The starting design was a 63-residue minibinder that laid two helices, joined by a short loop, against a largely helical face of its target, an anti-sigma factor antagonist from the PVC group of bacteria. All structures and binding outcomes here were computed, and none was measured.

Target sequence: MKIEVRNESGVAIIKPDGRMDFNALSEFTGALNRSIQEGANKILIDFSSLEYMSSAGIRALMEGMKRLEPRHGVMAFCDLHPQIKELFEVVQLNKIFPIYSSEFEALDALMS

Starting binder: MSILEELEERLERLKKILEESIELFIRYRKKRLKDDGEVWDRVMEILDELIDVYQEILELKRQ

Here is the predicted structure of the unmutated complex.
């Protein structure tokens, strides 16, 4: 799995590419934690190239959100594949996280 | 009742329990209320089980 990290207008964008197996989850969690440790307050995770998410992956997302809370940070998602979007809805993460259809819409919302 | 039907019934029960726990979790976050971790632990516990059940259902449907 390949993980792209970049910054756009004060938003840290993390884009995992591939399948999130155990090794890939460790890499993703590392990238997420590093962005938070470096002071990112707005994190956008672009799921346009993510095909599978495990319960361990969802736990990592929840832990990341909890780390952002003390500094009033936000974690949002965009471009979810239908099967990932359905998983988020079944486990009701759509009630916790902002979810956008594109990076453009997400960045627009996070900057306002 | 089939294994699939039992899992689907369990999923629906877990979803109802999660809904209540998530509403409380969201309320604590919005009001910045202190929480001894009990709500968080409850939500994470339900999420773990619900995801496992949901993924097993998907696996059975794809066979």

On the binder's first helix, L18, I22 and F25 covered target V91, Q92, I96 and M65, while E19 and R29 formed salt bridges with target K95 and E69. R32, in the loop, hydrogen-bonded to target H72. On the second helix, W40, M44, L47, L50 and I51 lay along a mostly hydrophobic strip including target M62, I58, V90 and V91. Binder D48 paired with target R59, and binder Y54 hydrogen-bonded to target E86.

The first trial, L18D+R29G, was predicted to bind far more loosely than the start and was dropped. Both edits lay in the first helix. Aspartate only grazed target V91 and Q92, where leucine had nestled, and glycine gave up the salt bridge to target E69. A charge beside nonpolar surface and a flexible glycine within a helix could each have been costly.

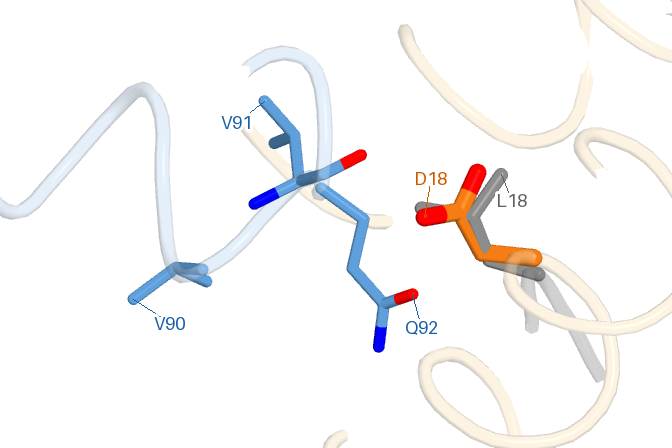
L18D near target V90, V91 and Q92, with the old side chain gray, the new one orange and target residues blue. Dashes in these pictures mark polar contacts in a single prediction; some don't hold up in repeat predictions, and the text doesn't count them.

D48M, in the second helix, was judged better in predicted binding and became the running best. The salt bridge to target R59 gave way to methionine lying against target S55 and R59, and binder L47 gained contact with target I58. An uncharged side chain apparently suited this spot better than the ion pair had.

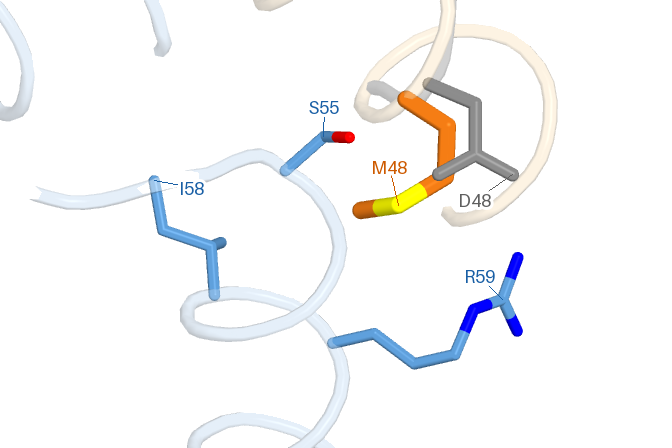
D48M with target S55, I58 and R59.

I26L+L33V+Q55Y was modelled as a stronger binder than the running best and replaced it. Tyrosine, late in the second helix, kept glutamine's hydrogen bond to the target M53 backbone and added contact with target Y52 and L87. L26 drew back from target K95, and loop position 33 stayed out of the interface. The ring was the likeliest contributor, though it was not tested alone.

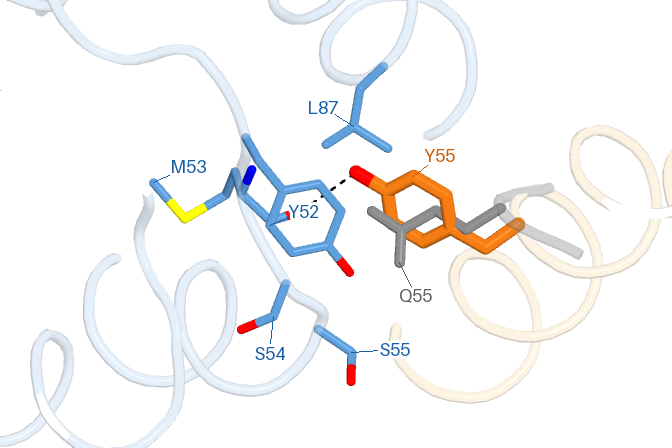
Q55Y with target Y52, M53, S54, S55 and L87.

The predicted call for L18I+R29A+V43A was a large loss, and it was discarded. No reliable complex emerged, so the new contacts were unknown. The edits put a branched, less helix-friendly residue where L18 had met target V91, removed the arginine paired with target E69, and shortened a side chain near target M62.

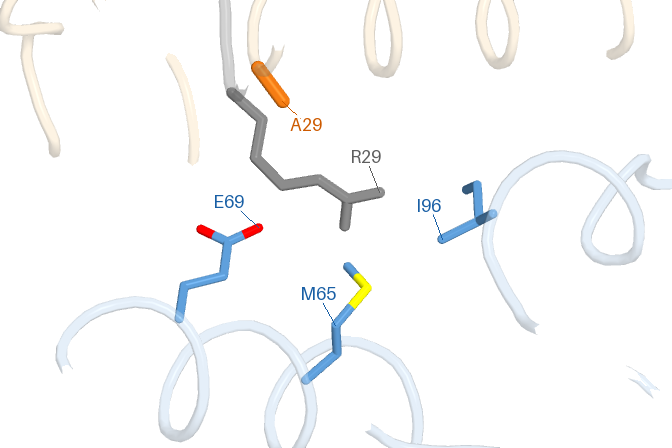
R29A, laid onto the earlier design's pose, with target M65, E69 and I96.

With I3R+E19D+W40H+L47Q, the interface was predicted to bind better, and all four edits were carried forward. In the second helix, H40 and Q47 retained much of their predecessors' nonpolar contact while adding hydrogen bonds to the target backbone at M62 and V91, respectively. D19 traded the salt bridge with target K95 for a hydrogen bond to target Q92, and R3 stayed clear of the target. Meanwhile binder R29 switched from target E69 to the I96 backbone, and binder D41 paired with target K66. The new backbone bonds may have fixed the helices more precisely.

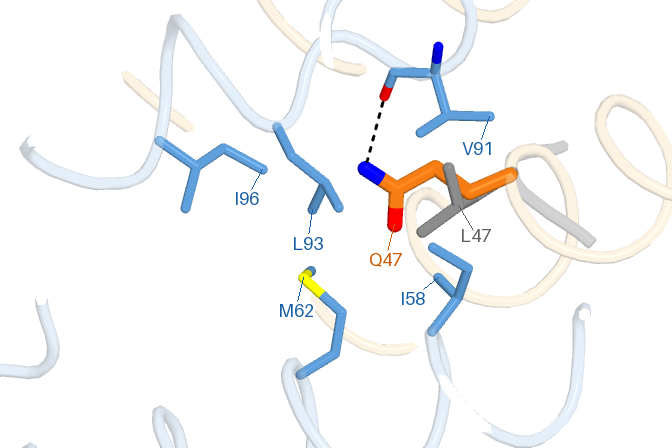
L47Q with target I58, M62, V91, L93 and I96.

Under S21A+M44V+Y54H+E56M, computed binding held about steady, so the running best stayed. Valine still reached target R59 and M62, but not E63. Histidine touched target E86 but lost tyrosine's hydrogen bond to it and the contacts with target L87 and V90. Positions 21 and 56 were outside the interface. The contacts did not explain why these losses were tolerated.

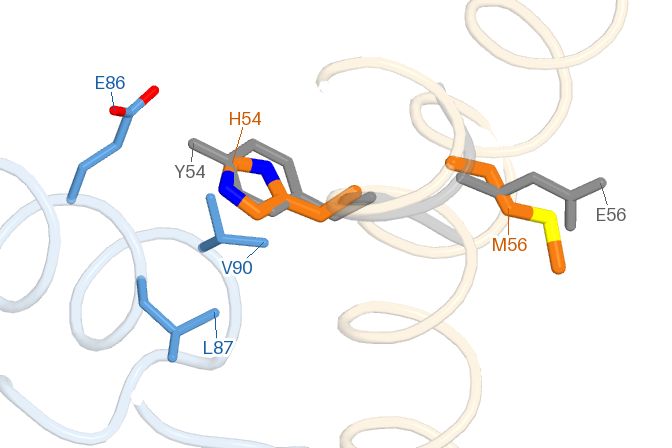
Y54H and E56M with target E86, L87 and V90.

H40Q+M44Y+Q47L+Y55F was predicted to be much looser than the running best and was set aside. These second-helix edits removed the hydrogen bonds from positions 40, 47 and 55 to the target backbone at M62, V91 and M53. Y44 gained a bond to target E63, and L47 and F55 still made nonpolar contacts, but these evidently did not compensate.

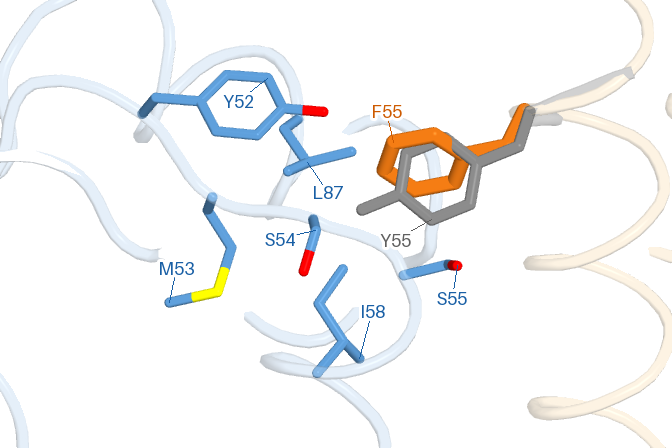
Y55F, with the old binder laid onto the new pose, near target Y52, M53, S55 and L87.

I22A+M44E+M48G+Y55N was judged far worse in modelled binding and was not kept. Alanine in the first helix lost target K95 and I96, glycine in the second left target I58 and R59, and asparagine kept the bond to the target M53 backbone but lost L87. E44 also brought a negative charge close to target E63. Lost packing and repulsion probably added up.

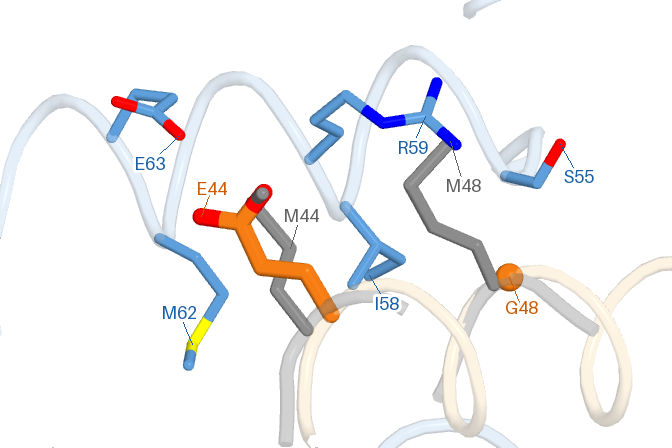
M44E and M48G with target S55, I58, R59, M62 and E63.

L18F+L26Y+R32M was a much weaker predicted binder and was rejected. The pose shifted, with phenylalanine leaving target V91 for K95 and I96, while binder I22 lost target Q92 and I96. The ring may have been too bulky for leucine's place. Methionine in the loop also gave up the hydrogen bond to target H72, and Y26 remained peripheral.

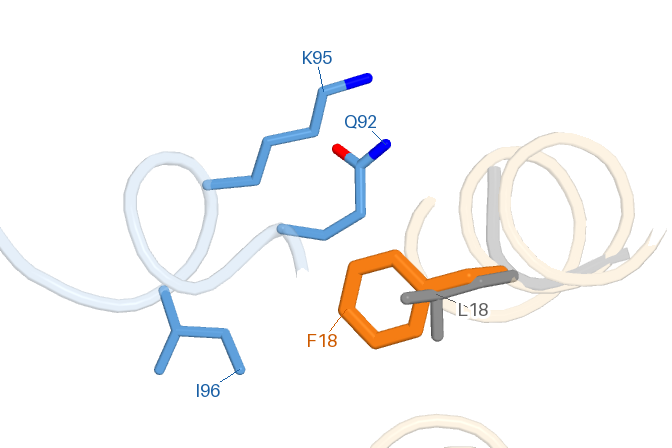
L18F, with the old binder laid onto the new pose, near target Q92, K95 and I96.

For L26H+V43P+Q47V+Y54K, the computed call was a large loss, leaving the running best in place. The binder could not be positioned with confidence. Proline, lacking a backbone NH, may have disrupted the second helix. Valine could not reproduce glutamine's bond to the target V91 backbone, and lysine replaced a ring that had covered target L87 and V90.

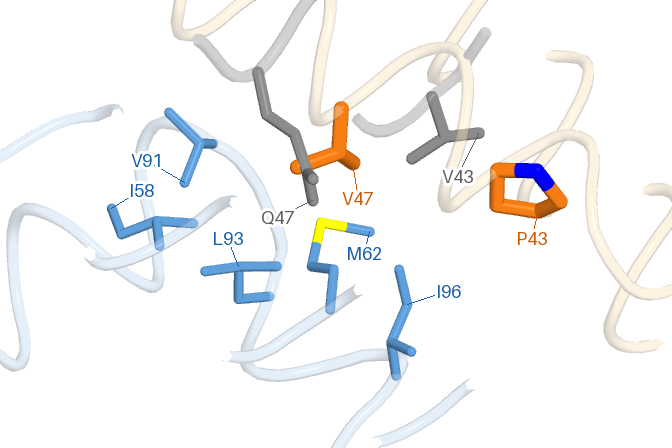
Q47V and V43P with target I58, M62, V91, L93 and I96.

The L18M+R29E+M48E interface was predicted to bind worse and was not adopted. Methionine at 18 kept target Q92 but lost V91. E29 forfeited the bond to the target I96 backbone and sat near the like-charged target E69. E48 restored a salt bridge to target R59 at the expense of contact with S55 and I58, and the combination still fell short.

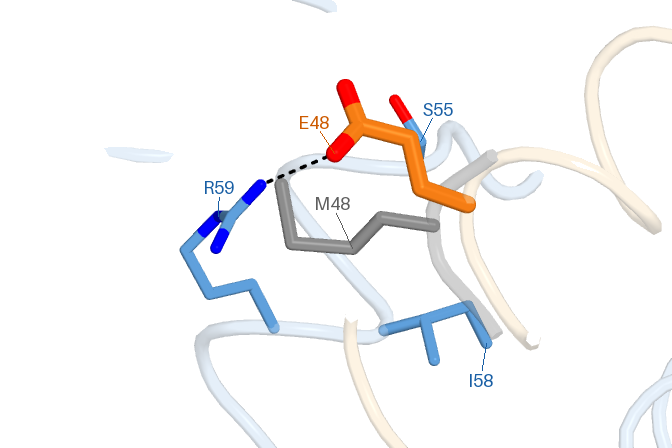
M48E with target S55, I58 and R59.

With L11F+I51A, predicted binding improved, giving a new running best. Phenylalanine, early in the first helix, reached target V90, which leucine had not steadily touched. Alanine in the second helix kept target S55 but gave up S54, I58 and L87, while binder Y54 settled against target E86. The ring may have extended the interface, or the smaller residue may have eased crowding.

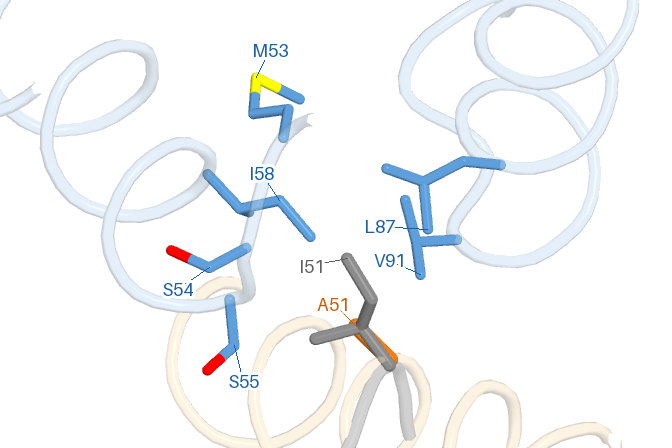
I51A with target M53, S54, S55, I58, L87 and V91.

R29M+R32S+H40Y+Q47Y came out far looser than the running best in the prediction and was dropped. It lost the hydrogen bonds from binder positions 29, 32, 40 and 47 to target I96, H72, M62 and V91. Y47 spread widely and bonded to the target Q92 backbone, but binder L18 and I22 lost contacts there and nearby, suggesting that its bulk pushed the first helix aside.

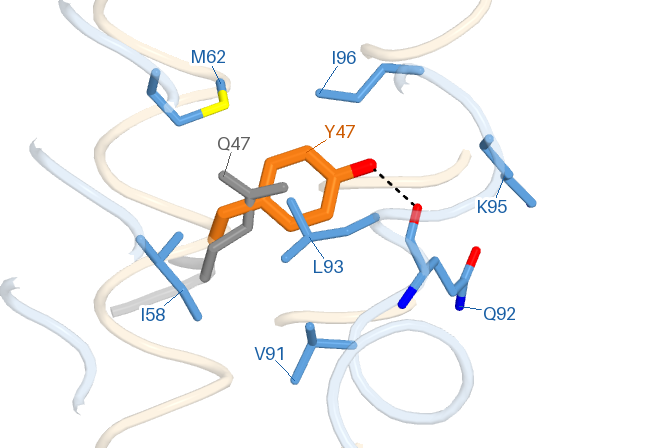
Q47Y with target I58, M62, V91, Q92, L93 and I96.

F11L+L26I+R29L+Q47H was judged a much poorer binder computationally and was discarded. Histidine preserved the bond to the target V91 backbone but lost I58 and M62. L29 rested against target M65, giving up E69 and the I96 backbone bond. L11 still touched target V90, and I26 stayed marginal. Keeping the hydrogen bond at 47 was not sufficient in this combination.

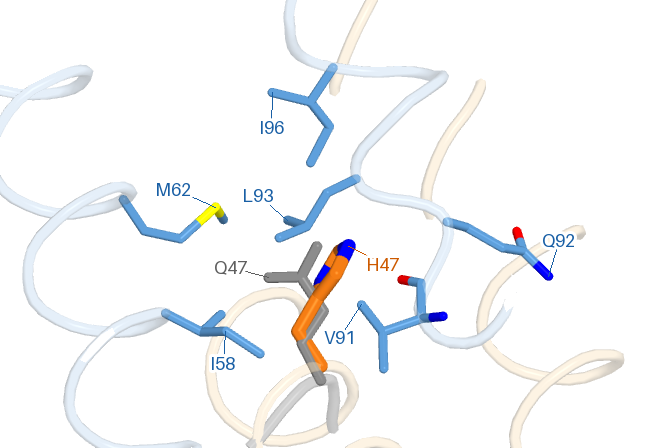
Q47H with target I58, M62, V91, Q92, L93 and I96.

M48A was modelled as neither clearly stronger nor weaker, so methionine was retained. Alanine lost target S55 but still touched R59. This suggested that the earlier gain from D48M owed more to removing aspartate than to methionine's length, although the surrounding residues had since changed.

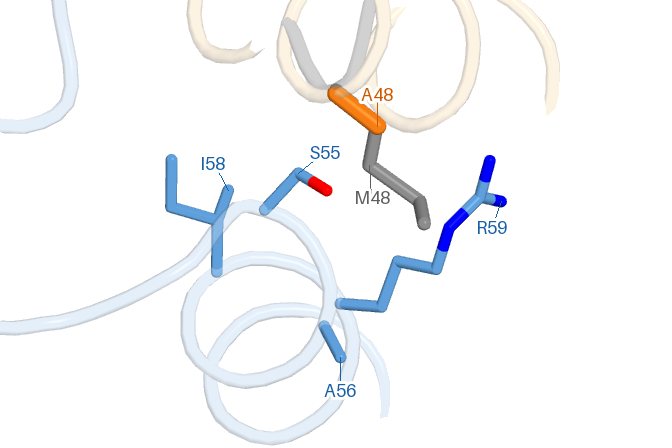
M48A with target S55, A56, I58 and R59.

The predicted call for L26E+Q47V was a loss, and the running best stood. Glutamate at 26 only brushed target K95 and formed no salt bridge. Valine kept target I58 and V91 and reached L93, but lost M62 and the V91 backbone bond. Position 47 was the likelier cause, since its contacts changed more.

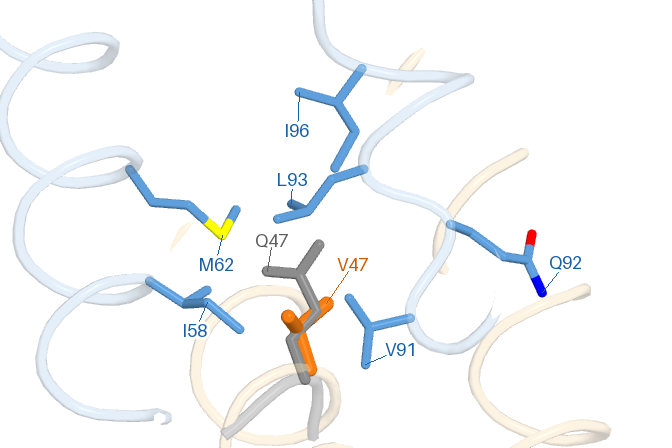
Q47V with target I58, M62, V91, Q92, L93 and I96.

The L18F+F25M+D52M interface was expected to bind far worse and was rejected. No dependable pose was found. The edits again enlarged the leucine beside target V91 and Q92, removed the first-helix ring covering target M65 and I96, and took away the second-helix aspartate bonded to target S55. Their shares could not be separated.

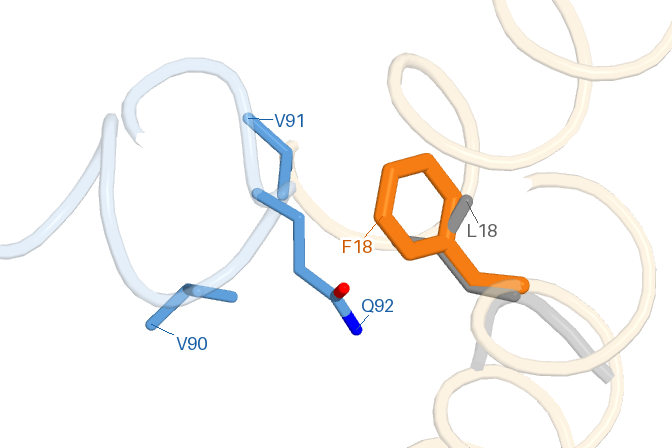
L18F, laid onto the earlier design's pose, with target V90, V91 and Q92.

With M48Q+L50Y+D52R+Y55R, computed binding deteriorated sharply, and none was kept. Along the second helix, Q48 and R52 both lost target S55, and Y50 lost target V91. Binder F11 also came away from target V90, perhaps crowded by the tyrosine. R55 preserved its predecessor's contacts and added a hydrogen bond to target Y52, so the contacts pointed more toward the other edits.

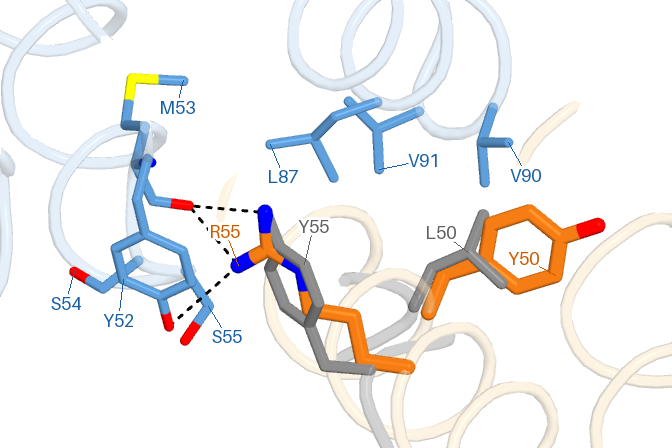
Y55R and L50Y with target Y52, M53, S55, L87, V90 and V91.

F25Q+Q47Y+L50I+A51D was predicted to bind far more loosely than the running best and was set aside. It yielded no trustworthy complex. Glutamine replaced the ring over target M65 and I96, tyrosine and isoleucine altered the side chains facing target V91, and aspartate placed a charge beside target S55. Any of these might have spoiled the fit.

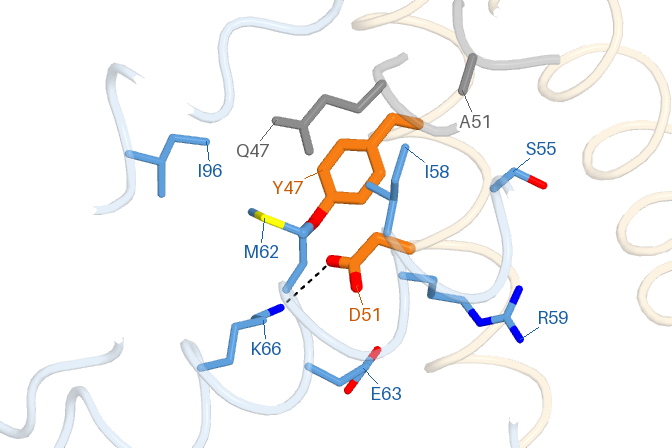
Q47Y and A51D with target S55, I58, R59, M62, E63, K66 and I96.

The best design overall was the one reached with L11F+I51A, which also carried D48M, I26L+L33V+Q55Y and I3R+E19D+W40H+L47Q. It was predicted to bind far better than the start, with a confidently modelled interface.

Final binder: MSRLEELEERFERLKKILDESIELFLRYRKKRVKDDGEVHDRVMEIQMELADVYYEILELKRQ

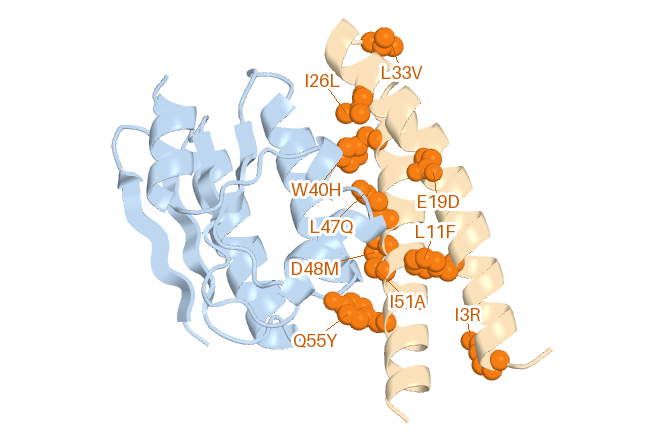
The final complex, with the target pale blue, the binder pale orange and side chains that differ from the start as orange spheres.

The predictions favored a hydrophobic contact surface pinned by hydrogen bonds to the target backbone, though most positions were tested only in combination. On the binder's first helix, that meant leucine at 18 against target V91 and Q92, isoleucine at 22 and phenylalanine at 25 over target I96, and possibly a ring at 11 on target V90. Arginines at 29 and 32 suited target E69, the I96 backbone and H72, and every variant replacing either was predicted to bind worse.

On the second helix, the models favored side chains that both packed and hydrogen-bonded: histidine at 40, glutamine at 47 and tyrosine at 55, reaching the target backbone at M62, V91 and M53. Leucine at 50 and aspartate at 52 served target V90, V91 and S55. Methionine or alanine sufficed at 48, alanine fitted at 51, and positions 44 and 54 tolerated some change. The predictions argued against aromatic bulk at 18 or 47, glycine or proline within the helices, acids at 29 or 44 facing target E69 or E63, and giving up nonpolar contact at 48 for a salt bridge.